# Fitting a nanobody to a plasmid maintenance killer protein

How does a binder grip a surface that is oily and charged at once? This site on the plasmid maintenance system killer protein, from the Terrabacteria group, mixes aromatic and aliphatic side chains with acidic ones, beside an exposed stretch of backbone. A partner has to cover the oily parts without stranding the polar groups.

Target sequence: MAFERQAYKRLDILEAAPNKEALMQLPSNRFEALSGDRKGQYSIRINNKWRICFNWPDDSPTPFNIEIVDYH

Starting nanobody: QVQLVESGGGLVQAGDSLRLSCAASGRTSRIRSMAWFRQAPGKEREFVAAISLDGDSTYYADSVRGRFTISKDNAKNTVNLRMNSLKSEDTAIYYCAAGRAVTRDPVIPPSLMDYWGQGTQVTVSS

Numbering runs sequentially along each chain, without an antibody scheme. All structures and effects on binding here are computed from models, not measured.

## T103V and S111G

In the binder's CDR3, T103 rests on the target's I68, while S111 hydrogen-bonds to its E4 and, through backbone, Y8. Does binding survive T103V and S111G?

Yes, and it is predicted to improve. V103 still meets I68, plausibly a better match without the hydroxyl. G111 gives up E4 but keeps the Y8 bond. Either change could be responsible, and both enter the running best.

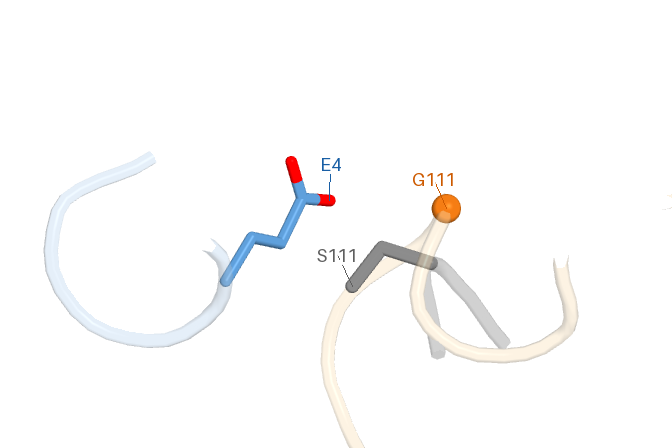
S111G near the target's E4, with old side chains gray, new ones orange and target residues blue. In every panel, a dashed line is a polar contact in that particular model; only those that persist from model to model count as bonds in the text.

## D54Q, G55S and R104L

In CDR2, D54 lies against the target's F64 and G55 grazes F64 and N65. CDR3's R104 forms a salt bridge with the target's E67, close to the like-charged R38. Should this mutant bind worse than the running best?

Yes, far worse, by prediction. Q54 and L104 gain hydrogen bonds to target backbone, but the salt bridge goes, as does the hold of S52 and S57 on N65. Those losses may outweigh the gains.

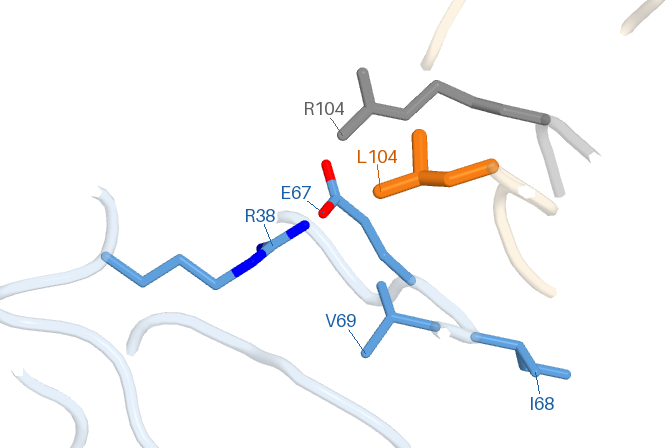
R104L with the target's R38, E67, I68 and V69.

## G55D and Y59F

G55 only brushes the target's F64 and N65, and its CDR2 neighbour Y59 skims N65 and E67. If G55D and Y59F were made, would binding suffer?

Yes, severely, in the model. D55 hydrogen-bonds to N65, F59 has no lasting contact, and the binder's R100 leaves the target's Y8. The contacts hardly explain so large a drop.

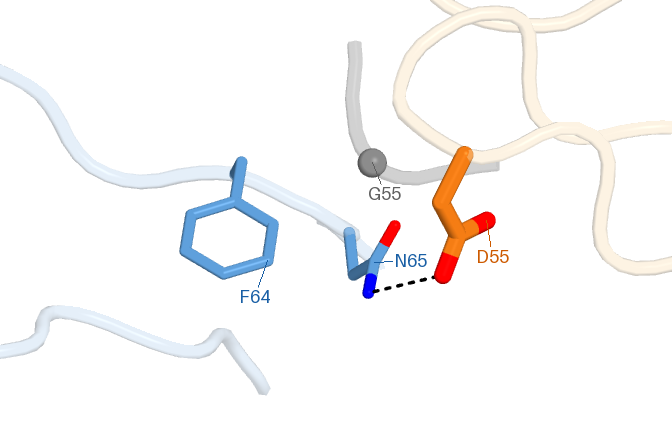
G55D beside the target's F64 and N65.

## S52R and S57W

These CDR2 serines both hydrogen-bond to the target's N65. What would you expect S52R and S57W to do to binding?

The prediction is a large weakening. R52 pairs with the target's E67, but W57 finds no stable partner, and CDR3 loses packing on the target's F3, Y8 and W50. The added bulk may shift the whole binder.

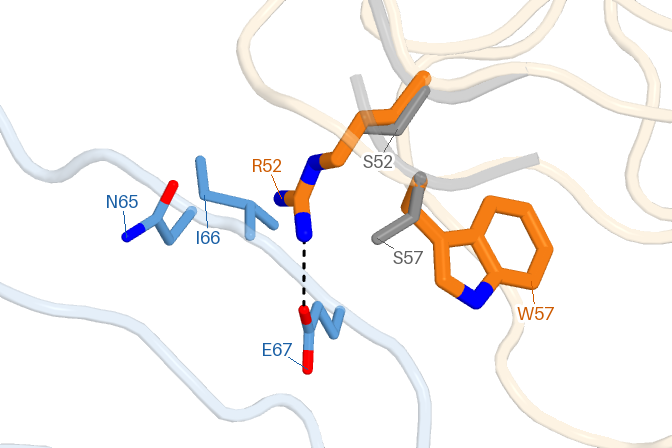
S52R and S57W near the target's N65, I66 and E67, with the old binder laid onto the new pose.

## Y59R and P110F

Y59 is at the fringe of the target's N65 and E67, and CDR3's P110 has no regular contact. Does binding come through Y59R and P110F intact?

No, it is predicted to weaken. Neither new residue engages the target, and S52 stops packing on N65. The cost may be indirect, perhaps through loop shape.

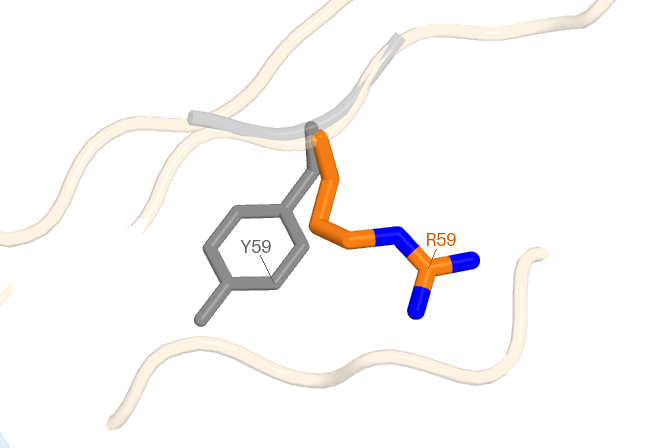
Y59R, with the old binder laid onto the new pose and no target residue near enough to draw.

## R30F, G111L and L112Y

CDR1's R30 forms salt bridges with the target's D12 and E15. G111 bonds to its Y8, and L112 nestles among its F3, A7, Y8 and I68. Should this mutant bind worse?

Yes, it is expected to be far worse, and the model cannot place it reliably. Lost charge pairing or crowding at 112 could be responsible.

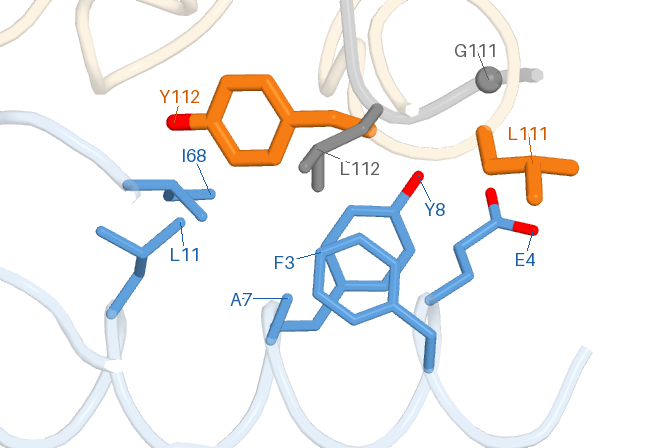
L112Y and G111L among the target's F3, A7, Y8 and I68.

## S52I and R104N

S52 hydrogen-bonds to the target's N65, and R104 pairs with its E67. Would S52I and R104N hurt binding?

Yes, predicted binding falls sharply. I52 touches N65 but has no hydroxyl to bond with. N104 hydrogen-bonds to E67 and the I68 backbone, without the charge. As with R104L, the salt bridge may be hard to replace, though neither mutant isolates it.

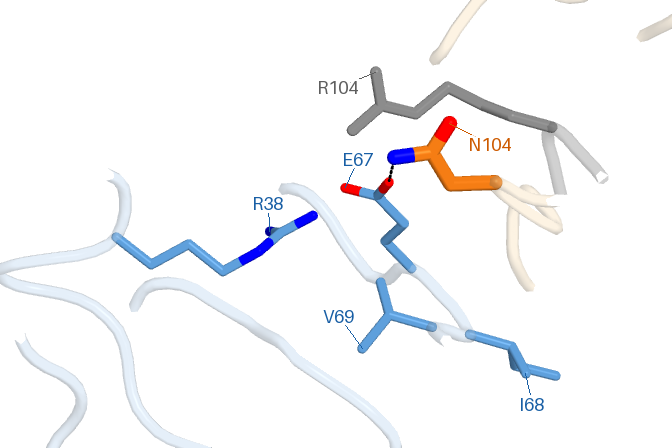
R104N with the target's R38, E67, I68 and V69.

## S52M and L112T

S52 holds the target's N65, while L112 covers its F3, A7, Y8 and I68. What should S52M and L112T do to binding?

Probably weaken it greatly, says the model. M52 lies on N65 and I66 without a hydrogen bond, and T112 reaches only F3. Threonine seems too short and polar for this oily patch.

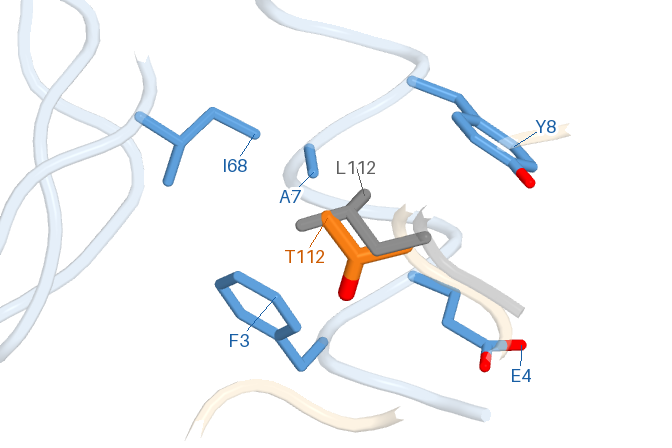
L112T facing the target's F3, A7, Y8 and I68.

## S57Y and R100Y

S57 bonds to the target's N65. CDR3's R100 lies along its Y8 and L11 and forms salt bridges with D12 and E15. Does binding survive S57Y and R100Y?

No, it is predicted to weaken drastically, with no trustworthy pose. Tyrosine cannot supply the positive charge those acids invite, a likely cause, although S57Y may contribute.

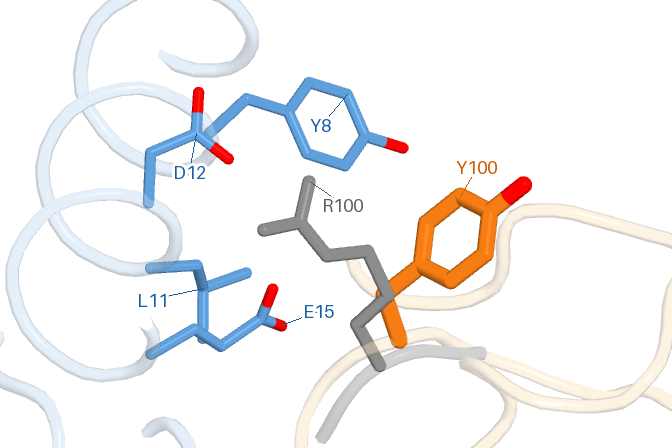
R100Y near the target's Y8, L11, D12 and E15, with the mutant laid onto the earlier design's pose.

## S57K and G111L

S57 hydrogen-bonds to the target's N65, and G111's backbone to its Y8. Should S57K with G111L bind worse than the running best?

No, about the same in the model, and the running best stands. K57 leans on N65 near the target's positive R38, and L111 just grazes E4. New bonds from the binder's D56 to N65 may compensate. G111L thus seems unlikely to explain the earlier drop with R30F and L112Y.

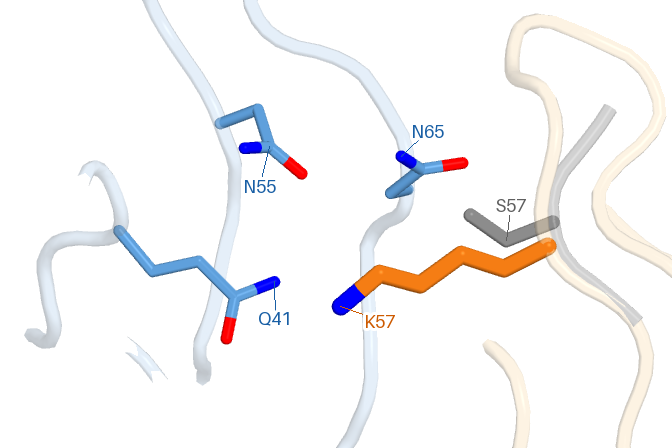
S57K with the target's Q41, N55 and N65.

## P106G, I108P and D114R

In CDR3, P106 has no lasting contact, I108 sits on the target's F3 and W50, and D114 bonds to and packs against its Y8. If all three were changed, would binding suffer?

No, it is predicted to hold roughly steady, and the changes are not kept. G106 and P108 stay clear of the target, and R114 scarcely reaches Y8. CDR2 trades side-chain bonds to N65 for bonds to E67 and the N65 backbone, perhaps offsetting the losses.

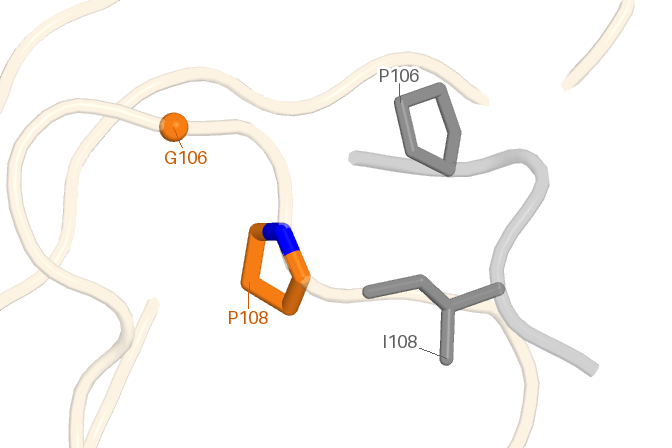
I108P and P106G, with the old binder laid onto the new pose and no target residue close enough to draw.

## D54S, G55S and I108Q

D54 rests on the target's F64, G55 skims F64 and N65, and I108 meets F3 and W50. What would you expect from these changes?

Weaker binding is predicted. S54 only brushes N65, while S55 and Q108 make no steady contact. Packing is lost in both loops, apparently with nothing to replace it.

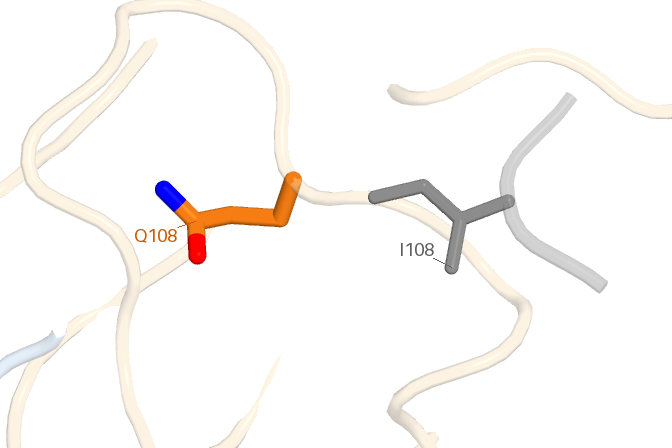
I108Q, with the old binder laid onto the new pose and no target residue within drawing range.

## S52N, G55F and S57R

S52 and S57 bond to the target's N65, with G55 lightly touching it. Does binding survive enlarging all three?

No, computed binding is much weaker, and the pose is uncertain. Together they may overcrowd CDR2 around N65.

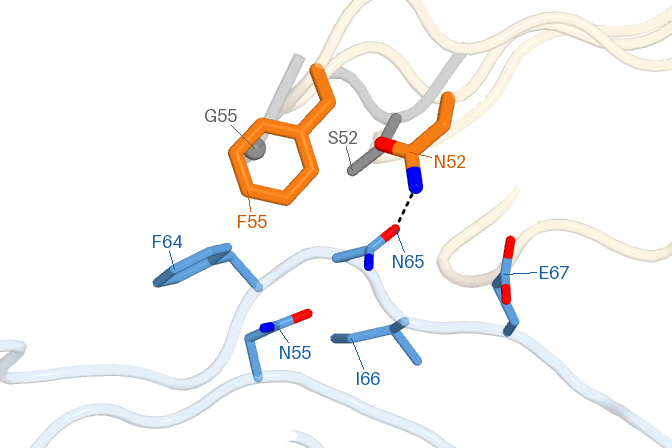
S52N and G55F near the target's F64, N65, I66 and E67.

## A101L and D105E

In CDR3, A101 tucks against the target's I66 and I68, and D105 lies near its like-charged D70. Should A101L with D105E bind worse?

Yes, far worse, the model suggests. L101 additionally reaches the target's L11, and E105 packs on W50, so the contacts do not explain it. Leucine may simply be too large for alanine's place.

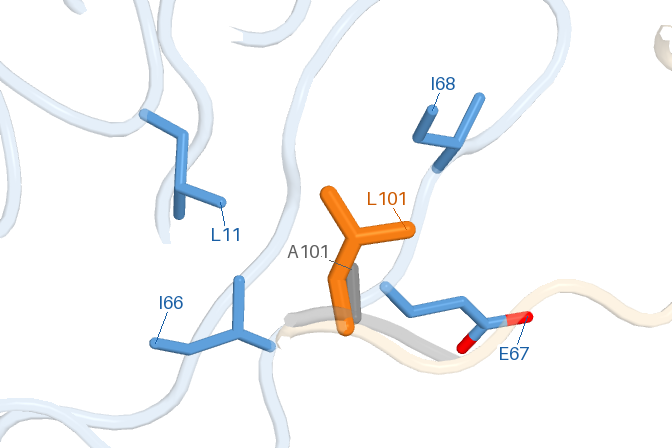
A101L among the target's L11, I66, E67 and I68.

## V102F and D114E

CDR3's V102 pairs backbone to backbone with the target's I66 and I68 and packs on E67. D114 hydrogen-bonds to the target's Y8. Would V102F and D114E harm binding?

No, it is predicted to improve, and both changes join the running best. F102 keeps valine's contacts, while E114 hardly touches Y8. The binder's D54 takes over N65 from S52 and S57, bonding to its backbone. That resettling may help, but neither change can be credited alone.

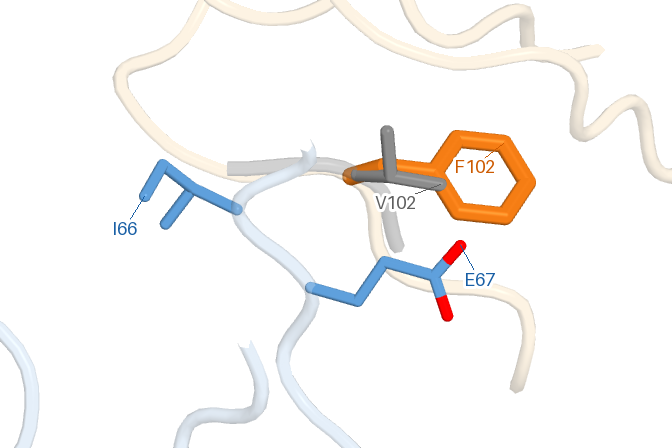
V102F against the target's I66 and E67.

## A101G and L112P

A101 sits on the target's I66 and I68. L112 now contacts its F3, E4 and Y8, with a backbone bond to Y8. What should A101G and L112P do?

They are expected to weaken binding greatly, and no dependable pose emerges. Glycine removes a packing methyl group, while proline loses leucine's reach and constrains the backbone. Either could unseat CDR3.

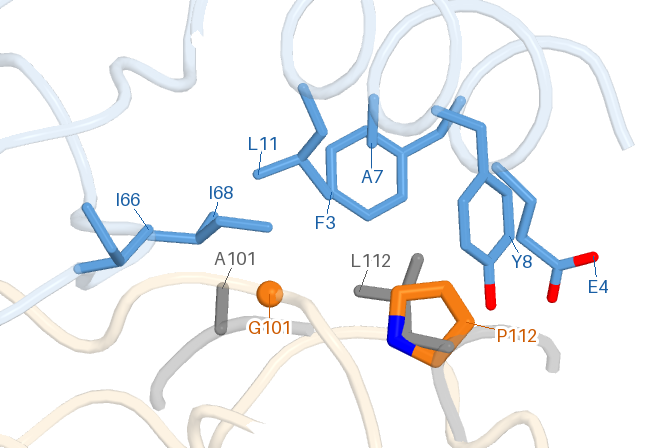
L112P and A101G near the target's F3, Y8, I66 and I68, with the mutant laid onto the earlier design's pose.

## S52N and D105F

S52 now only grazes the target's N65, and D105 rests on its W50. Does binding survive S52N and D105F intact?

No, it weakens in the prediction. N52 remains marginal and F105 adds packing on the target's F3. However, D54 loses bonds to the N65 and I66 backbone, which may matter more.

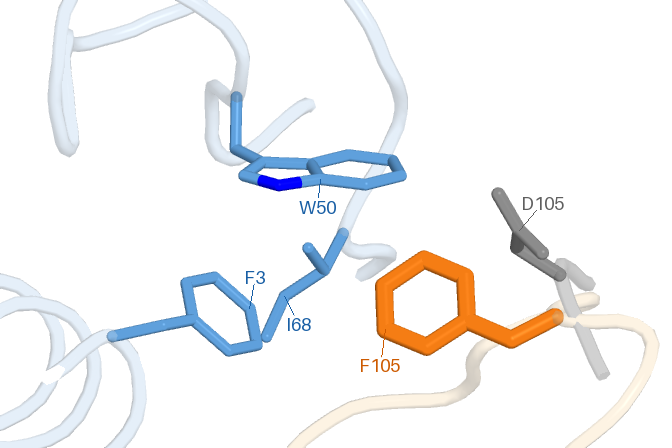
D105F with the target's F3, W50 and I68.

## R32F and F102I

CDR1's R32 bonds to the backbone of the target's P63 and packs on I66. F102 pairs with the I66 and I68 backbone. Should this mutant bind worse than the running best?

Yes, the predicted loss is large. I102 preserves the pairing, but F32 merely brushes the target's E15, and D54's hold on N65 and I66 loosens. Lost polar anchoring along this loop is a plausible cause.

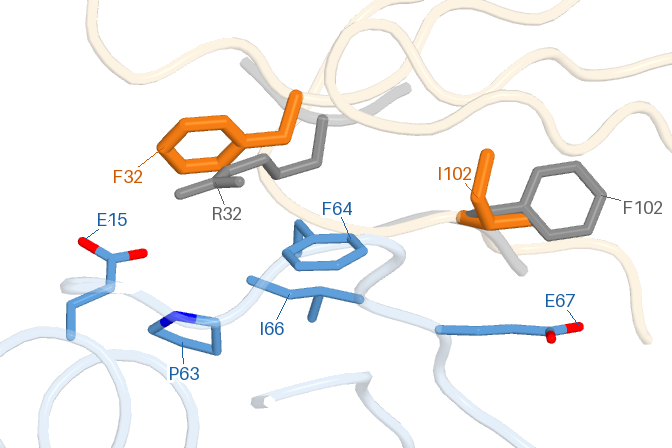
F102I and R32F near the target's E15, P63, I66 and E67.

## R32N, D54S and G55S

R32 contacts the target's P63 and I66. D54 packs on F64 and N65 and bonds to the N65 and I66 backbone, while G55 skims N65. If these changes were made, would binding suffer?

No, modelled binding improves, and all three are kept. N32 packs on N65 and bonds to the I66 backbone, S54 bonds to the N65 backbone, and S55 stays peripheral. Compact polar groups seem to suit this loop. The same serines fared worse alongside I108Q in an earlier design, so context appears to matter.

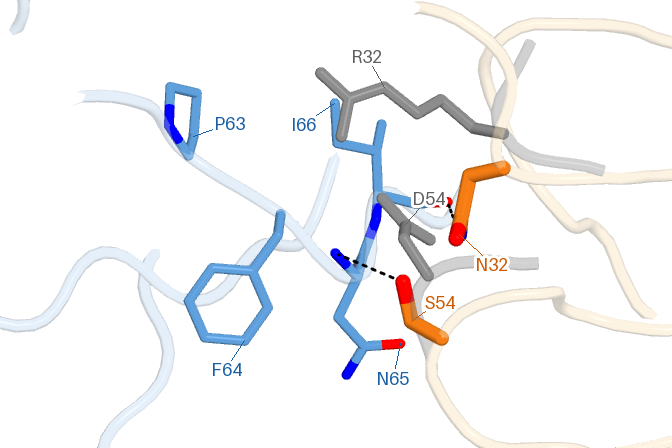
D54S and R32N along the target's P63, F64, N65 and I66.

## What this target wants

The best design carries R32N, D54S, G55S, V102F, T103V, S111G and D114E. It is predicted to bind far better than the start, with a confidently modelled interface.

Final nanobody: QVQLVESGGGLVQAGDSLRLSCAASGRTSRINSMAWFRQAPGKEREFVAAISLSSDSTYYADSVRGRFTISKDNAKNTVNLRMNSLKSEDTAIYYCAAGRAFVRDPVIPPGLMEYWGQGTQVTVSS

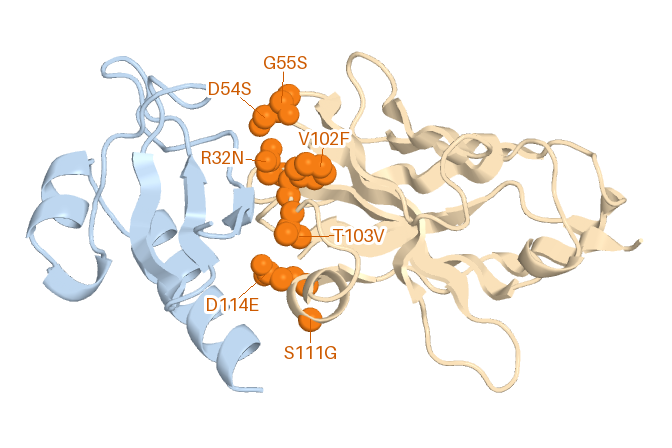
The final complex, target pale blue and binder pale orange, with side chains that differ from the start as orange spheres.

The predictions favor a CDR3 that pairs its backbone at 102 with the target's I66 and I68, flanked by small A101 and nonpolar V103. Leucine at 112 suits the target's F3 and I68, with I108 and D105 covering W50. Arginines at 30 and 100 answer the target's acidic D12 and E15, and R104 answers E67. Compact polar residues at 32 and 54 suit the backbone around the target's N65 and I66.

The predictions argue against removing those arginines, resizing A101, replacing L112, enlarging S52 or putting aromatic rings at 57. Positions 111 and 114 look more forgiving. Since every mutant combines changes, these preferences remain inferences, and an added contact is no guarantee of better predicted binding.